Engineer: How does a nanobody grip a surface where greasy side chains lie among charged ones, and where a strand's polar backbone needs partners once water is displaced? That is the problem on this barstar family protein from Streptomyces.

The target sequence is MTFVGEEEIARLLTDAPLEKLFLLRLRTKGSGDREAIFEAFRRDLPMDPPVQTAHSWEALSDSLFGGLLSLASTRVVILWEDAAQHESLRAGATGEALSILTEVAELLSSPQVTGGNSKLVAVLIPVGVEH

The starting nanobody, numbered sequentially along its chain, is QVQLQESGGGLVQPGGSLTLSCAASGYTSGVIIYGWFRQAPGKENEGVAAIVTRNGKTTYADSVKGRFTISRDNAKDTVYLRMNSLKPEDTAIYYCASLTSYPGGVFYLVYWGQGTQVTVSS

Computed backbone of the complex, before any changes:
Amino acid sequence: MTFVGEEEIARLLTDAPLEKLFLLRLRTKGSGDREAIFEAFRRDLPMDPPVQTAHSWEALSDSLFGGLLSLASTRVVILWEDAAQHESLRAGATGEALSILTEVAELLSSPQVTGGNSKLVAVLIPVGVEH
Amino acid sequence: QVQLQESGGGLVQPGGSLTLSCAASGYTSGVIIYGWFRQAPGKENEGVAAIVTRNGKTTYADSVKGRFTISRDNAKDTVYLRMNSLKPEDTAIYYCASLTSYPGGVFYLVYWGQGTQVTVSS
Repeated sequence: MTFVGEEEIARLLTDAPLEKLFLLRLRTKGSGDREAIFEAFRRDLPMDPPVQTAHSWEALSDSLFGGLLSLASTRVVILWEDAAQHESLRAGATGEALSILTEVAELLSSPQVTGGNSKLVAVLIPVGVEH
Repeated sequence: QVQLQESGGGLVQPGGSLTLSCAASGYTSGVIIYGWFRQAPGKENEGVAAIVTRNGKTTYADSVKGRFTISRDNAKDTVYLRMNSLKPEDTAIYYCASLTSYPGGVFYLVYWGQGTQVTVSS
């Protein structure tokens, strides 16, 4: 079961009109390096508070939650076109980043955690050769 | 992993019709959306049609609405794109794609086929 509507994702893929869907593009340039991933999160994803001095996964996660919660849209898609492509998506810093995205998305889906302002978040990861 | 193989492309006159097929194999039970994309020489990739596997709901790019129909044979893991009233602007390599739900809920992996050429010329 998904927390983001499958029909909205289908509409995104065909550029059909979207209601209240916010698209974020995450670019790590294929790097699995920890600092490259921190840089990409700080640059491409909303952070509240800003992550200027913190270099822990916990600080990144907290700021991402705050940043995503502050968006007006209740439906968010993160497109990570250039994630590391191998079956090792769960390894190293890439794996930590995926864990963070999962945890934050789960927290945002909870009306209890968000005080009734829950959000649906999905992450799209292209695998293999992009045409 | 999901493997996708397109077929059915070819040369057709303006106003003609073609039906593309996409055979899916591998972990197809996890696919939540199938789609068709196309790329003309020197142009960006564009999504053409998509179908949600759970409820059969479809969506289309404005440029093909009313002319193209995506459909699916669930029993055979085969997706079709029926293309009618073809125009020279429809000339492109057409790719089948699938979105597979990743266990744990929020990630979708997008797999692609190798493509099939459609050429519409007088």

Analyst: Every structure and binding verdict here comes from computation rather than experiment. Initially, binder V106, Y108 and V110 in CDR3 pair backbone to backbone with target V123, I125 and V127. CDR1 and CDR2 meet the target helix carrying E6, E7 and A10.

Engineer: What does I33Y/K57H/G105I do, with a mutation in each CDR?

Analyst: The model makes this candidate far less likely to bind than the start. It yields no reliable placement, so the new contacts are unknown. Binder I33 originally rests against target E6, I9 and A10, where tyrosine may be too bulky, but any of the mutations could be responsible.

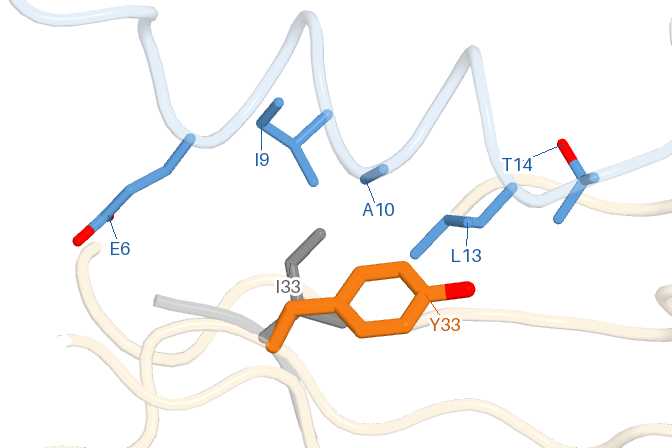
I33Y beside target E6, I9, A10 and L13, with the old side chain gray, the new one orange and target residues blue. Here and below, any dashes link polar atoms that lie close in one sampled model; only those that persist from model to model count as bonds in the text.

Engineer: And Y102F/L109F, in CDR3?

Analyst: It is about as likely to bind, by the model, so the start remains the running best. Without its hydroxyl, binder residue 102 loses a hydrogen bond to target R90 but lies against L89 and R90. The pose shifts, though binder F109 keeps leucine's partners, target I125 and V127.

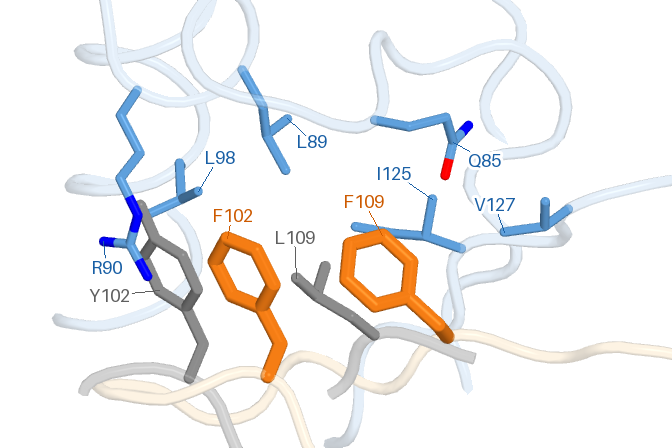
Y102F/L109F with target L89, R90, I125 and V127.

Engineer: How about I33V/Y102F/P103L, across CDR1 and CDR3?

Analyst: By the model, this one is more likely to bind, and it becomes the running best. The smaller binder V33 keeps only target A10, while binder F102 meets target L89 and I125. Binder L103 settles against target R90 and L98, where proline only grazed R90. Added nonpolar contact may help, though no mutation is isolated.

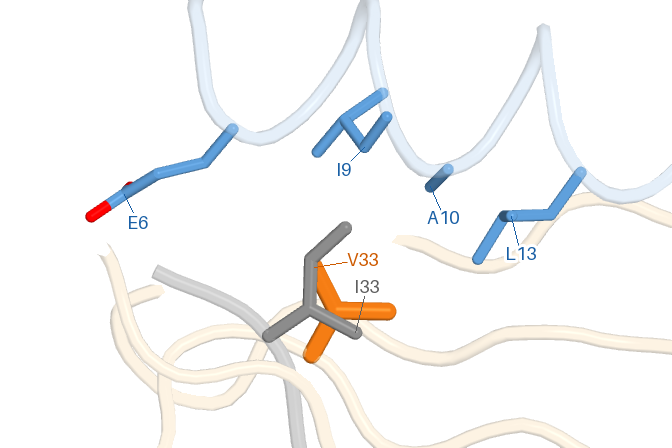
I33V with target E6, I9, A10 and L13.

Engineer: From there, what about N55S/G105N/L109G, in CDR2 and CDR3?

Analyst: Binding is predicted to be far less likely, and the candidate is dropped. Binder N105 gains target F3, but binder S55 loses the hydrogen bond to target E7. Glycine at binder 109 removes the side chain covering target I125 and V127. Both losses plausibly matter.

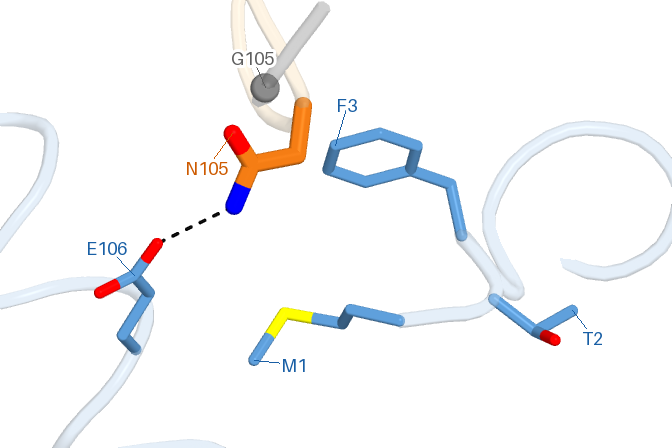
G105N with target M1, T2, F3 and E106.

Engineer: What follows from R54Y/Y108R/Y111P, in the same loops?

Analyst: It is far less likely to bind than the running best, by the model. Binder Y108 lay against target I9, A122 and L124; arginine gives up that nonpolar patch and the backbone bonds to target V123 and I125. In the shifted pose, binder Y54 cannot keep the salt bridge to target E6, and binder P111 hardly reaches target V127.

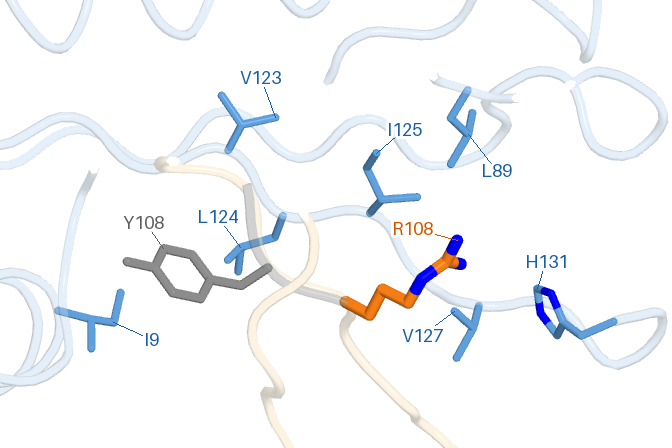
Y108R with target I9, V123, L124, I125 and V127.

Engineer: And L109Y/Y111I, within CDR3?

Analyst: The model rates it far less likely to bind, so it is set aside. Binder Y109 retains target I125 and V127 and adds L89, while binder I111 mostly loses target V127. Those modest changes don't explain so large a fall.

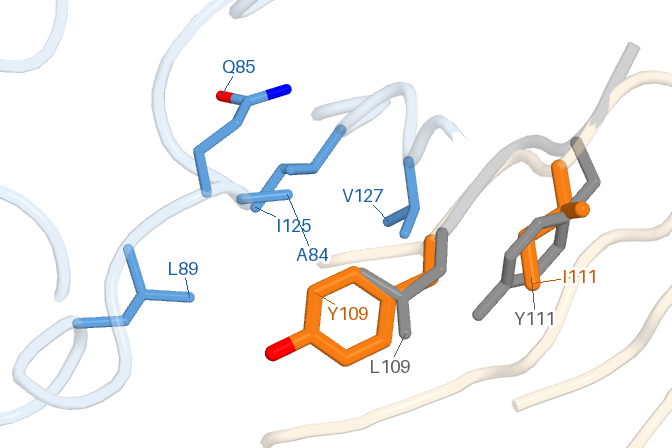
L109Y/Y111I with target L89, I125 and V127.

Engineer: What happens with A50Q/V52T/V106I, in CDR2 and CDR3?

Analyst: That candidate is less likely to bind, by the model, and the running best stands. Binder I106 adds contact with target L101, but the polar binder Q50 and T52 only brush the helix around target A10. The pose moves, breaking binder R54's salt bridge and N55's hydrogen bond, which may outweigh the gain.

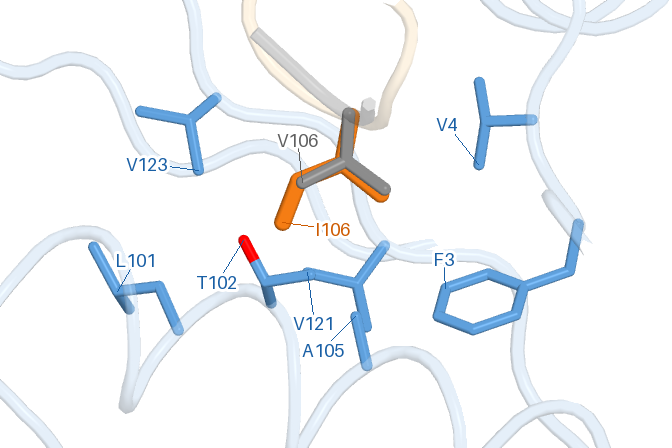
V106I with target L101, T102, A105 and V123.

Engineer: How does K57Y/G104V fare, again in CDR2 and CDR3?

Analyst: The predicted likelihood of binding is essentially unchanged, and neither mutation is kept. Binder residue 57 trades a salt bridge with target E7 for a hydrogen bond to target R11, perhaps an even exchange. Binder V104 only skims the target's N-terminus.

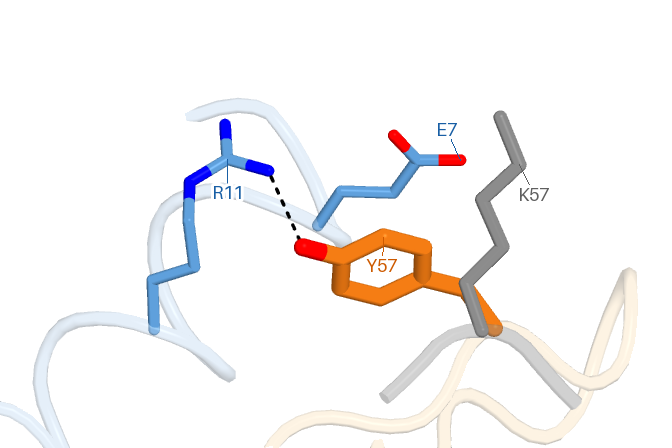
K57Y with target E7 and R11.

Engineer: And R54K/F107R/L109Y, in those loops?

Analyst: Far less likely to bind, by the model, so it is discarded. No dependable pose emerges. Binder F107 had nestled among target L98, L101, V123 and I125, and burying a charge there is probably costly. However, L109Y also appeared in an earlier losing candidate.

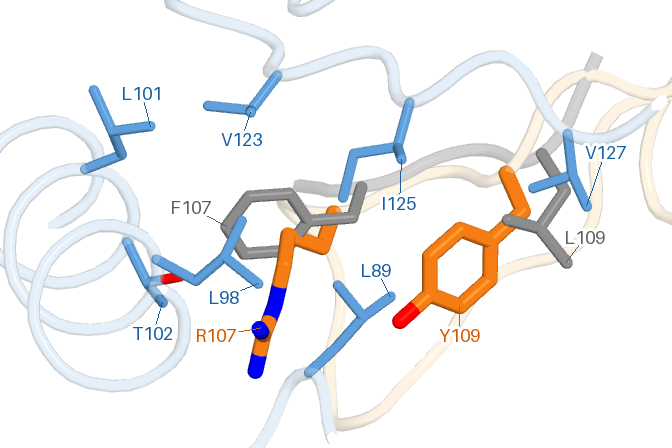
F107R/L109Y with target L98, L101, V123, I125 and V127.

Engineer: What about F102Y/F107V, both in CDR3?

Analyst: The model finds it more likely to bind, making it the running best. The restored binder Y102 touches target L89, and binder V107 keeps target L98 and I125. The nanobody shifts, bringing its V33 onto target L13 and its T59 into a hydrogen bond with that residue's backbone. A smaller hydrophobe at 107 may permit better seating, but the mutations arrive together.

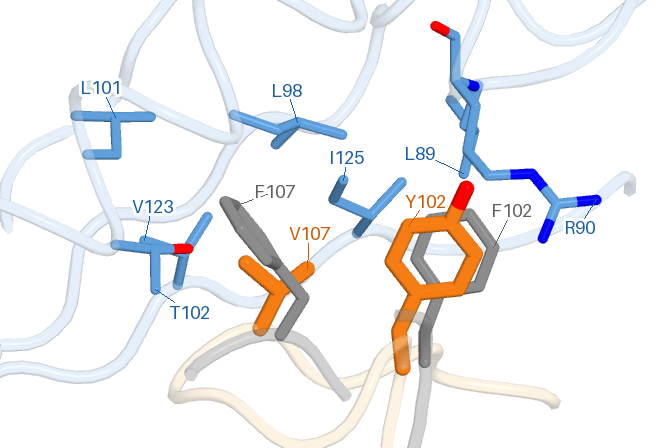
F102Y/F107V with target L89, R90, L98 and I125.

Engineer: On that background, what does R54K/Y108F do, in CDR2 and CDR3?

Analyst: It comes out about equally likely to bind in the model, and isn't carried forward. Binder K54 loses arginine's salt bridge, by now with target E7. Binder F108 loses a hydrogen bond to target G5 but preserves the backbone pairing and contact with target I9, A122 and L124. The ring seems to matter more than its hydroxyl.

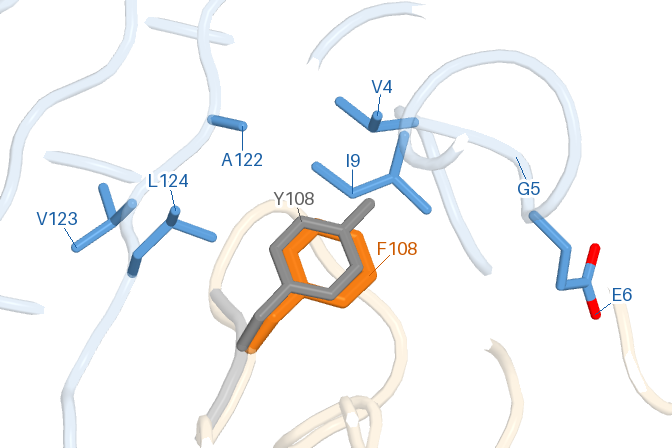
Y108F with target G5, I9, A122 and L124.

Engineer: And L103I/G104A/L109P, all in CDR3?

Analyst: By the model, binding becomes far less likely than for the running best. Binder I103 leaves target R90, binder A104 makes only glancing contact, and binder P109 largely releases target I125 and V127. Proline may also strain the paired strand, and the pose shifts.

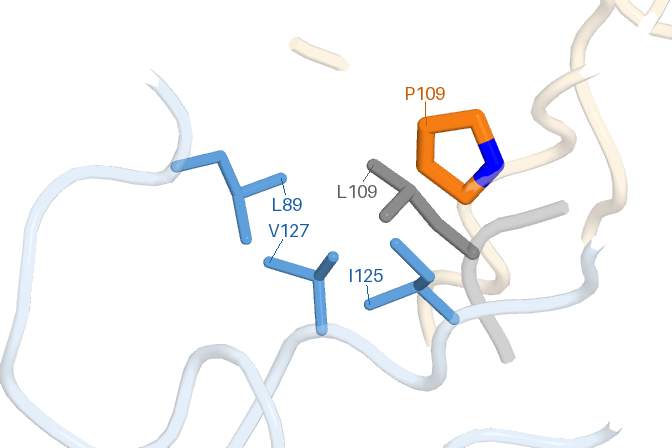
L109P with target L89, I125 and V127.

Engineer: What comes of R54G/V110A, in CDR2 and CDR3?

Analyst: This pair is modelled as less likely to bind and is dropped. Binder G54 forfeits the salt bridge to target E7. Binder A110 keeps its backbone bonds and adds one to target G128, but loses valine's packing against target L124 and I125. Either loss could contribute.

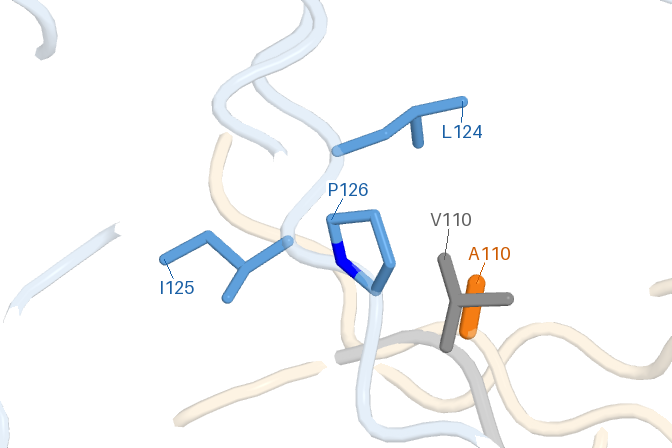
V110A with target L124, I125 and P126.

Engineer: How about G30D/Y102F, in CDR1 and CDR3?

Analyst: It is about as likely to bind, by the model, leaving the running best in place. Binder residue 30 has no lasting target contact either way. Binder F102 adds target R90 and L98, while a shift costs binder E44 its salt bridge to target R25, possibly cancelling the gain.

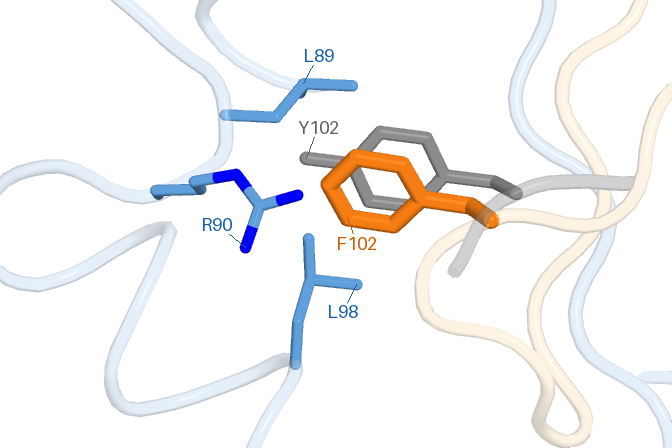
Y102F with target L89, R90 and L98.

Engineer: And V52W/G104E, in CDR2 and CDR3?

Analyst: The model judges it less likely to bind, so neither mutation stays. Binder W52 lies on target L12 and L13 instead of A10, and binder E104 finds no stable partner. Tryptophan's bulk may drive the accompanying shift, which takes binder V33 off target L13.

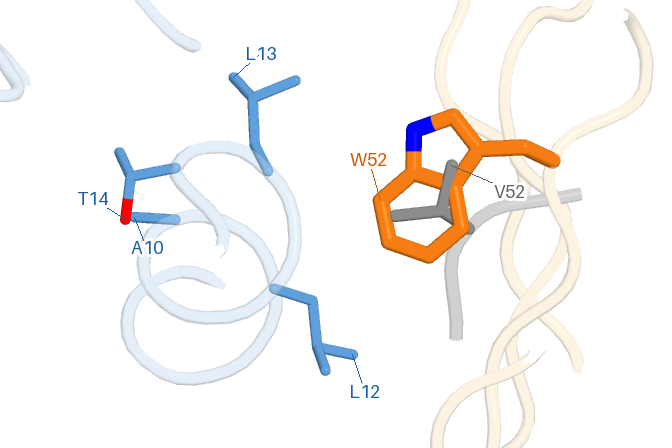
V52W with target A10, L12, L13 and T14.

Engineer: Which design is best overall?

Analyst: The one carrying I33V/P103L/F107V, with binder Y102 restored. By the model, it is far more likely to bind than the start, and its interface is confidently predicted.

Its sequence is QVQLQESGGGLVQPGGSLTLSCAASGYTSGVIVYGWFRQAPGKENEGVAAIVTRNGKTTYADSVKGRFTISRDNAKDTVYLRMNSLKPEDTAIYYCASLTSYLGGVVYLVYWGQGTQVTVSS

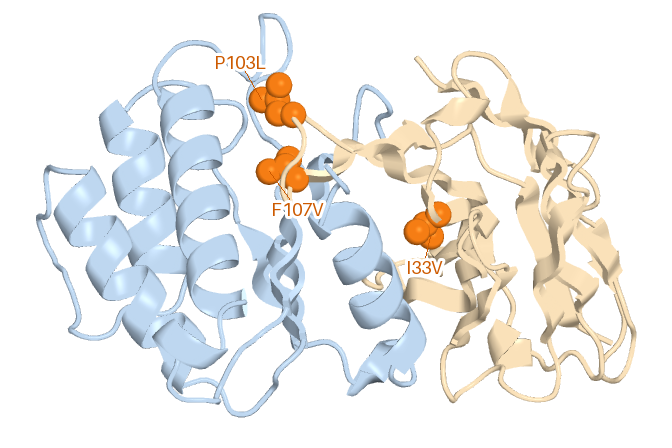
The whole final complex, with the target pale blue, the binder pale orange and the I33V/P103L/F107V side chains as orange spheres.

Engineer: So what does this target want from a binder?

Analyst: The predictions favor a CDR3 strand whose residues 106, 108 and 110 pair with the backbone of target V123, I125 and V127. On the binder, they favor an aromatic ring at 108, valine at 107 and 110, leucine at 103 and 109, and retaining Y111, while 102 accepts tyrosine or phenylalanine. Toward the target's first helix, they favor compact nonpolar residues at binder 33, 50 and 52.

The changes to avoid, all inferred from combined mutations, are arginine at binder 107 or 108, glycine, proline or tyrosine at 109, and bulky rings at 33 or 52.